# Reshaping a nanobody against a phosphopantetheine-binding protein

The target is a phosphopantetheine-binding protein from Terasakiella pusilla, or possibly one domain of it.

Target sequence: MTKQMTREEVTEFLFSKEWVPGVTLDESSLDKTFSEVGLDSLDLLNVIVEFEDELEIDIDINGEENISTLNNVIDLILRIQADPKIQQVG

Starting nanobody: QVQLQESGGGLVQAGGSLRLSCAASGNISSIPVVGWYRQAPGKEREFVAAIDRRGRTFYADSVKGRFTISRDNAKNTVYLQMNSLKPEDTAVYYCASDYRKYWGQGTQVTVSS

Computed backbone of the complex, before any changes:
């Protein structure tokens, strides 16, 4: 079944996980760049893969510009799950 | 409980090529993301490239166009093809998985001018 998350739920999911040992995310992290919070491109890929699994959708970030903060990732997740095409992910 | 083992490092002239391998043990097909990092003496470890189990790839700007990450599911191995090597690529190269929790022991790459 297709899952959907509110912005609050997406944000709480991000805060609930330890994406890198020793890095803690909170509200102050949302508008900082990944580098400023201690995350790199592999960590971004891990985040995307986890949301793909949780929401049972495909998220293609290779064509996305300006994915540099956690708020940008949250916006992307919310946009993709609202796209009619996400309902075709098996 | 994934164990990672790097190989393929060595000494190479500037402009040359090397292919690094990251062989995984344990539950092989279930590794969702593997990445390559490198660390030069006295510097912080830095991201080089990553690949997921769907084949999507990401590269640091400093290596884009010169390095290619790939995976061979049959051999349970991730490769880093390094072309047009420069002296600044000299470092110990590590592969990592599971949210950067598991690391290999590293393989030395030395690029001479």
């Amino acid at each position: 079944m297709t899952k959907q998350m509110t912005r609050e739920e997406v944000t709480e999911f991000l805060f609930s996980k330890e994406w890198v040992p020793g890095v803690t995310l909170d509200e102050s992290s949302l508008d900082k760049t990944f580098s400023e919070v201690g995350l790199d491109s592999l960590d971004l890929l891990n985040v995307i893969v986890e949301f793909e699994d949780e929401l049972e959708i495909d998220i293609d970030i290779n064509g996305e510009e300006n994915i540099s903060t956690l708020n940008n990732v949250i916006d992307l997740i919310l946009r993709i799950q609202a796209d009619p095409k996400i309902q075709q992910v098996g | 409980q994934v164990q990672l083992q790097e190989s393929g490092g060595g000494l190479v002239q500037a402009g040359g090529s090397l292919r690094l391998s990251c062989a995984a043990s344990g539950n092989i097909s279930s590794i969702p993301v593997v990445g390559w990092y490198r660390q030069a003496p006295g510097k912080e470890r830095e991201f080089v490239a990553a690949i997921d189990r769907r084949g999507r790839t990401f590269y640091a700007d400093s290596v884009k166009g010169r390095f290619t990450i790939s995976r061979d599911n049959a051999k349970n191995t991730v490769y880093l093809q390094m072309n047009s090597l420069k002296p600044e690529d000299t470092a110990v190269y590590y592969c990592a998985s599971d949210y950067r929790k598991y690391w290999g022991q590293g393989t030395q790459v030395t690029v001479s001018s």

Numbering is sequential along each chain, not by an antibody scheme. The target's site centers on a helical stretch from S41 to D53, mixing hydrophobic and acidic side chains, with loop residues K17 to P21, D40 and I59 to N62 around it.

All structures and outcomes here are computed, not measured. Every swap is in the binder, and each mutant is built from and compared with the template, the best design so far.

## R53H and Y99T

In CDR2, R53 forms a salt bridge with target D53; in CDR3, Y99 contacts target W19 and N46 and hydrogen-bonds to E50. What do histidine and threonine do there?

Result: Predicted binding is essentially unchanged. H53 meets target V49 and hydrogen-bonds to D53, while T99 only grazes W19 and P21. A new backbone hydrogen bond from binder D98 to target N46 may offset the losses.

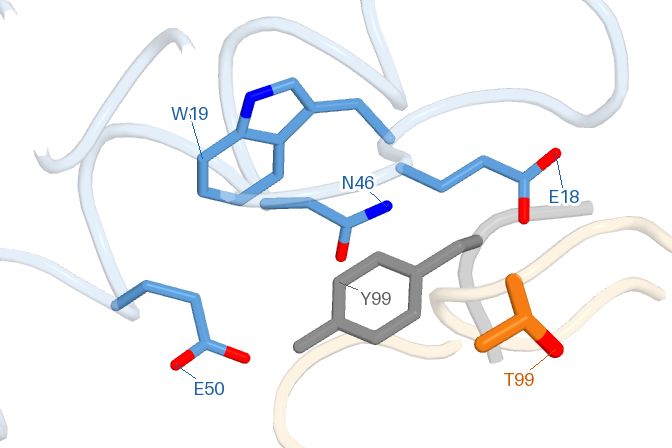
Y99T beside target W19, N46 and E50, with the old side chain gray, the new orange and target residues blue. In every panel, a dashed line is a polar contact in that particular model; a bond that most other predictions lack is treated as absent in the text.

## R53W

What if tryptophan alone replaces R53, the partner of target D53?

Result: Predicted affinity holds level. W53 merely brushes target V49, so the salt bridge appears dispensable in this template.

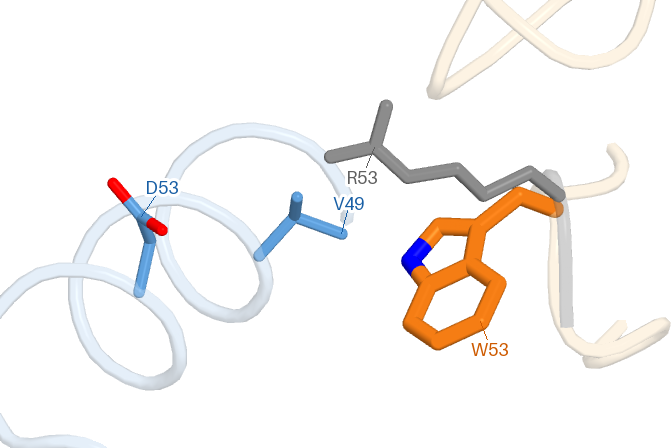
R53W with target V49 and D53.

## R54N and T57L

In CDR2, R54 pairs with target E52 and D58, and T57 grazes target N62. How do asparagine and leucine compare?

Result: The modelled interaction is about as strong. N54 hardly reaches target E52, and L57 makes no lasting contact. Binder R56, which also pairs with E52 in the template, may cover the loss.

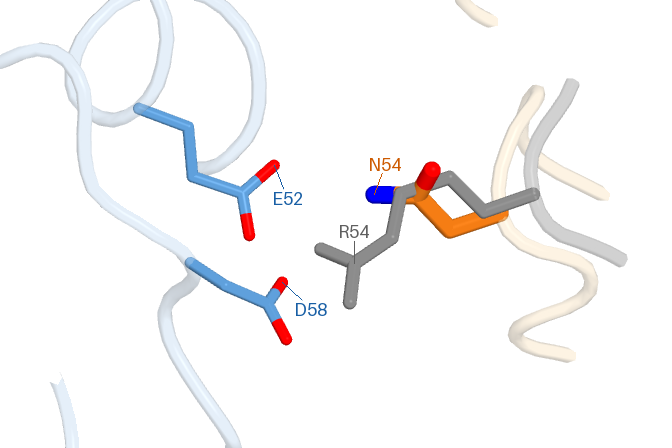
R54N with target E52 and D58.

## G35K and Y99P

CDR1's G35 lightly touches target L42, while Y99 lies against target W19, N46 and E50. What follows from lysine and proline?

Result: Predicted affinity decreases sharply, and the complex cannot be modelled reliably. Lysine may crowd target L42, or proline may distort CDR3; the swaps cannot be separated.

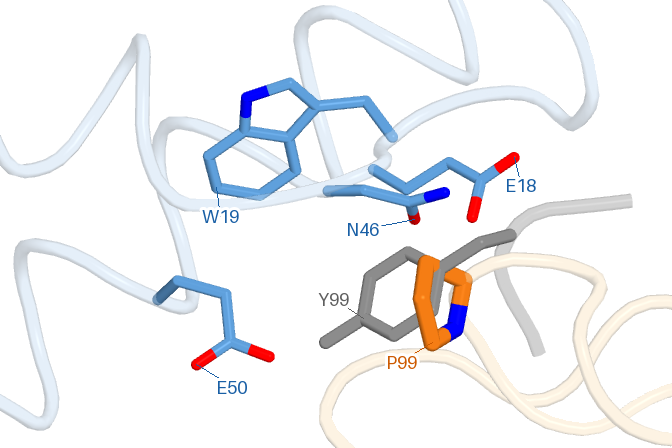
Y99P with target W19, N46 and E50.

## P32D and R56M

CDR1's P32 skims target V49. CDR2's R56 pairs with target E52 and hydrogen-bonds to the I59 backbone. How do aspartate and methionine fare?

Result: Predicted binding is improved, and this mutant becomes the template. M56 rests against target L45, D60, I61 and N62, while binder R53 gains a bridge to E52 and R54 takes over the I59 bond. Added nonpolar contact may outweigh D32's closeness to the like-charged target D53, though neither swap is tested alone.

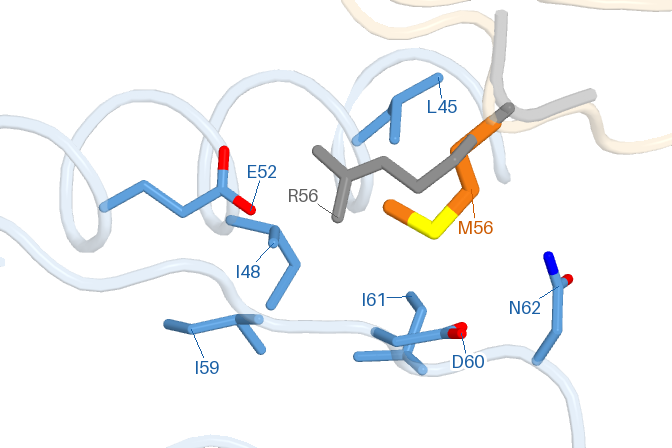
R56M with target L45, E52 and I59 to N62.

## R53Y and Y99I

R53 now bridges target E52 and D53, and Y99 still meets target W19, N46 and E50. What about tyrosine and isoleucine?

Result: This mutant is predicted to bind far worse, with no dependable arrangement of the complex. Both positions tolerated swaps earlier, so R53 may matter more with R56 gone, or isoleucine may fit poorly.

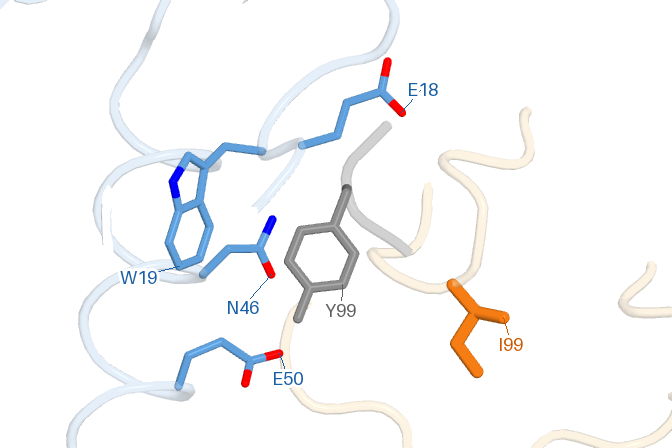
Y99I overlaid on the template's pose, with target W19, N46 and E50.

## R53L and R54N

Both arginines pair with target E52; R53 also reaches target D53, and R54 reaches D58 and the I59 backbone. What happens with leucine and asparagine?

Result: The modelled interaction gets weaker. L53 loses touch with the target and N54 only skims E52 and D58, although binder F47 gains contact with D40. With R56 already replaced, this acidic patch probably lacks a positive partner.

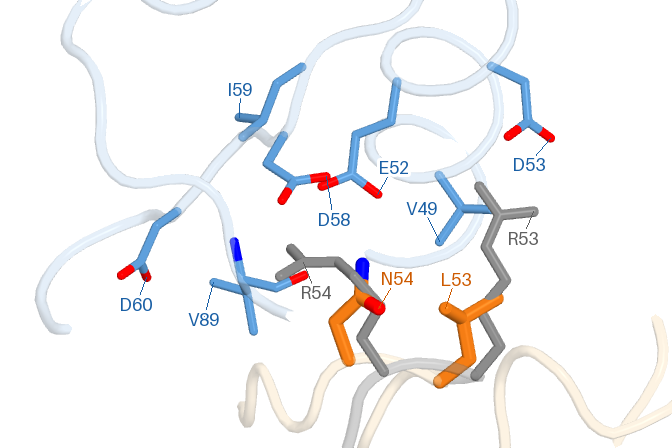
R53L and R54N with target E52, D53, D58 and I59.

## R54K and F58L

R54 engages target E52, D58 and I59, while CDR2's F58 sits against target S41, L44, L45 and I61. How do lysine and leucine perform?

Result: Predicted affinity increases, and both swaps enter the template. K54 keeps the E52 bridge and I59 bond; L58 keeps S41, L45 and I61. Binder D52 loses target L45. Charge and hydrophobic character are preserved, but the contacts do not explain the gain.

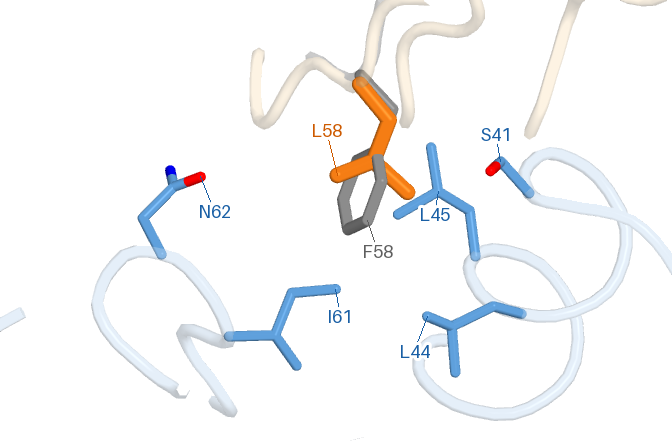
F58L with target S41, L44, L45 and I61.

## D52I and M56L

CDR2's D52 lies near the like-charged target E52, and M56 contacts target D60 and I61. What do isoleucine and leucine bring?

Result: Predicted binding is greatly reduced. I52 meets target L45 and V49, but L56 makes only glancing contacts. Binder K54 trades its I59 bond for a bridge to target D58, R53 loses target D53, and A50 loses L42. The branched side chains may displace CDR2.

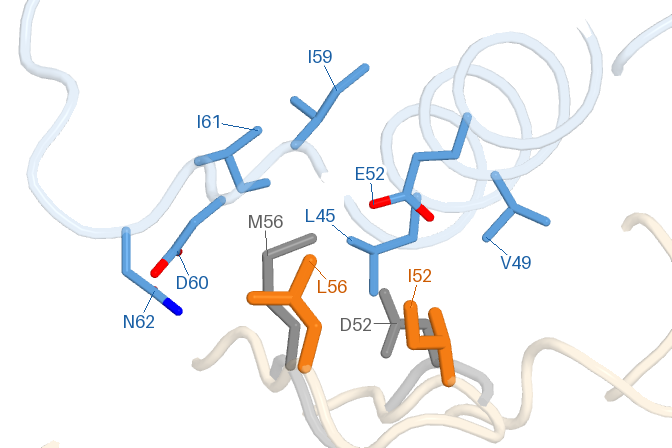
D52I and M56L with target L45, V49, E52, D60 and I61.

## K54R and Y99P

K54 holds target E52 and the I59 backbone; Y99 touches target W19, N46 and E50. What changes with arginine and proline?

Result: The mutant is predicted to bind worse. R54 keeps only the E52 bridge, P99 has no stable contact, and binder R100 loses its bond to the target G38 backbone. Proline is a plausible cause, since both mutants carrying it decline, but it never appears alone.

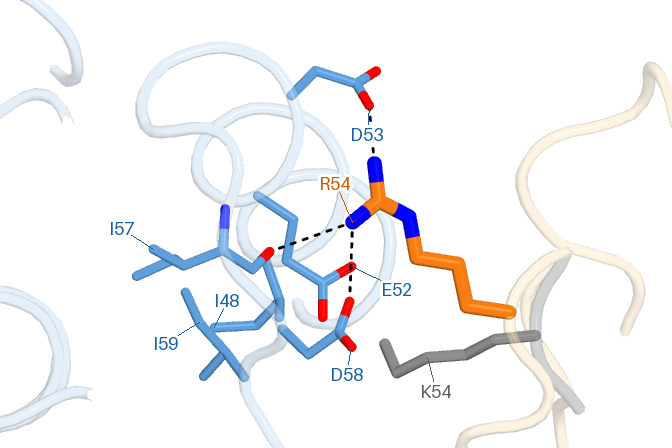
K54R with target E52, D58 and I59.

## I31L

CDR1's I31 makes no consistent contact with the target. Does leucine differ?

Result: Predicted affinity stays about the same. L31 also remains out of reach, which likely explains the indifference.

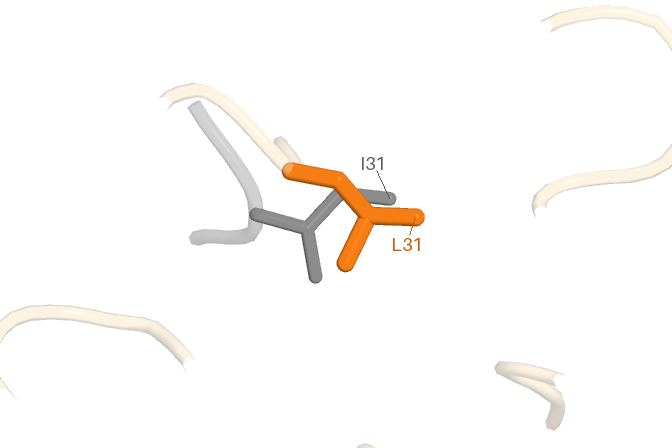
I31L, with no target residue near enough to draw.

## A50T

CDR2's A50 touches target L42. What does the slightly larger threonine do?

Result: The modelled interaction gets stronger, and T50 joins the template. It reaches target S41, L42 and L45, although binder Y37 and F47 lose L42. Threonine probably fills space against the helix that alanine leaves empty.

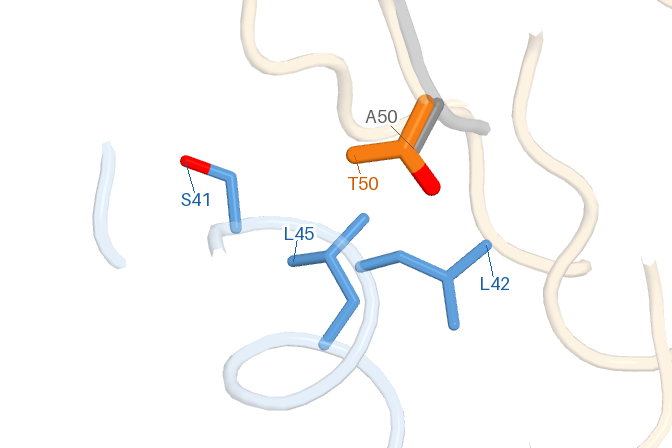
A50T with target S41, L42 and L45.

## K54S and D98E

K54 engages target E52 and I59, whereas CDR3's D98 has no regular partner. How do serine and glutamate fare?

Result: Predicted affinity decreases. Neither new residue holds on to the target, though binder M56 regains L45. Serine is short and uncharged, so losing lysine's salt bridge and backbone bond is the likely cost.

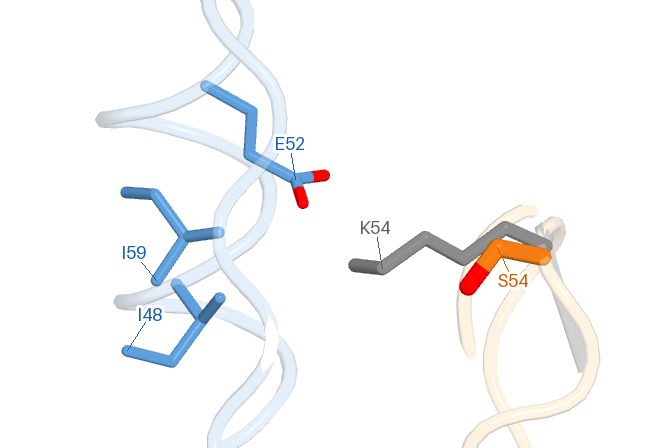
K54S with target I48, E52 and I59.

## V33M

CDR1's V33 nestles among target L42, L45, N46 and V49. What happens with methionine?

Result: Predicted binding is severely reduced, and no trustworthy binding geometry emerges. The longer side chain probably cannot fit where valine lies close against the helix.

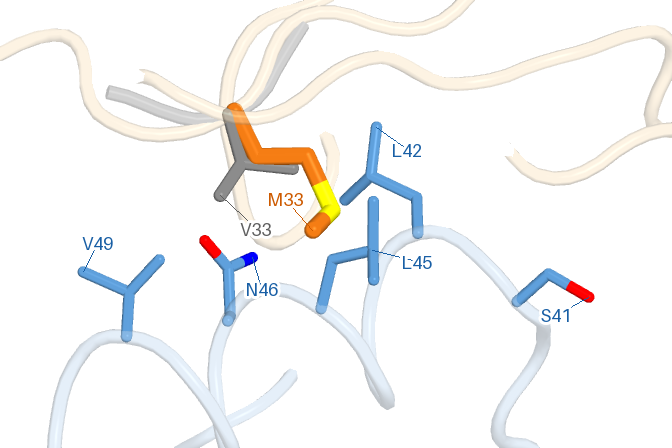
V33M overlaid on the template's pose, with target L42, L45, N46 and V49.

## S30E and K101E

CDR1's S30 stands clear of the target, and CDR3's K101 brushes target P21. What do two glutamates do?

Result: The modelled interaction gets weaker. Neither glutamate settles against the target, and contact with target V49 passes from binder V33 to D32. The contacts offer no clear reason; added negative charge near an acidic surface is one possibility.

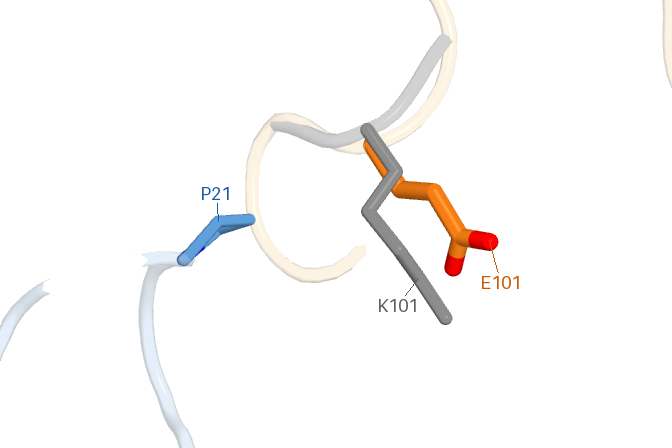
K101E with target P21.

## D98E and K101E

D98 lacks a stable contact, and K101 skims target P21. What if both become glutamate?

Result: This mutant is predicted to bind better and becomes the template. E98 reaches target N46, while E101 stays clear. Binder Y37 regains L42, F47 meets D40 and D32 takes V49 from V33, though R100 loses its G38 bond. CDR3 may settle differently. Both swaps appeared in weaker mutants, so context seems to matter, and charge alone cannot explain the S30E mutant.

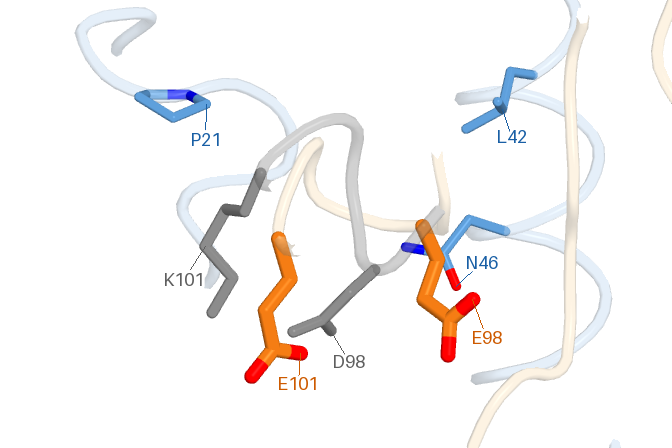
D98E and K101E with target P21, L42 and N46.

## The resulting design

The best design carries P32D, A50T, R54K, R56M, F58L, D98E and K101E. It is predicted to bind far better than the start, with a confidently modelled interface.

Final sequence: QVQLQESGGGLVQAGGSLRLSCAASGNISSIDVVGWYRQAPGKEREFVATIDRKGMTLYADSVKGRFTISRDNAKNTVYLQMNSLKPEDTAVYYCASEYREYWGQGTQVTVSS

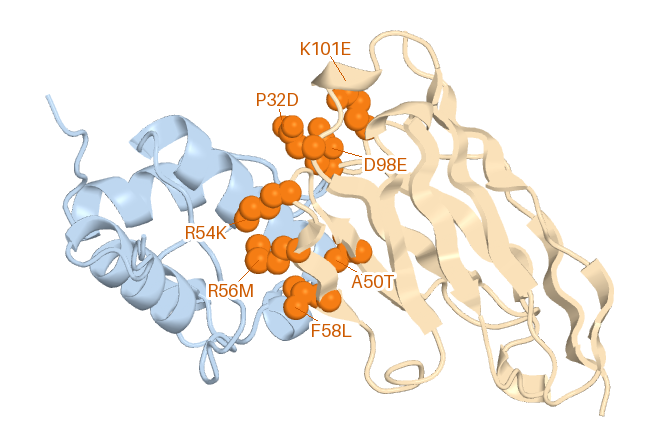
The final complex, with the target pale blue, the binder pale orange and changed side chains as orange spheres.

## What does this target want from a binder?

The predictions favor compact side chains against target L42 and L45: valine at binder position 33 and threonine at 50, flanked by framework Y37 and F47. Nonpolar M56 and L58 cover target L45 and I61, though each arrived with another swap.

Around that center, the models favor positive partners for the target's acids. Binder R53 and K54 serve target E52 and D53, and R100, never varied, serves D40 and D43. In CDR3, E98 meets target N46, while Y99 contacts W19 and hydrogen-bonds to E50.

The predictions argue against methionine at binder position 33 and against removing the charge at 54 once R56 is gone. Mutants carrying proline or isoleucine at 99, lysine at 35, glutamate at 30, or D52I with M56L also fare worse in the models, although no single swap among these can be blamed with certainty.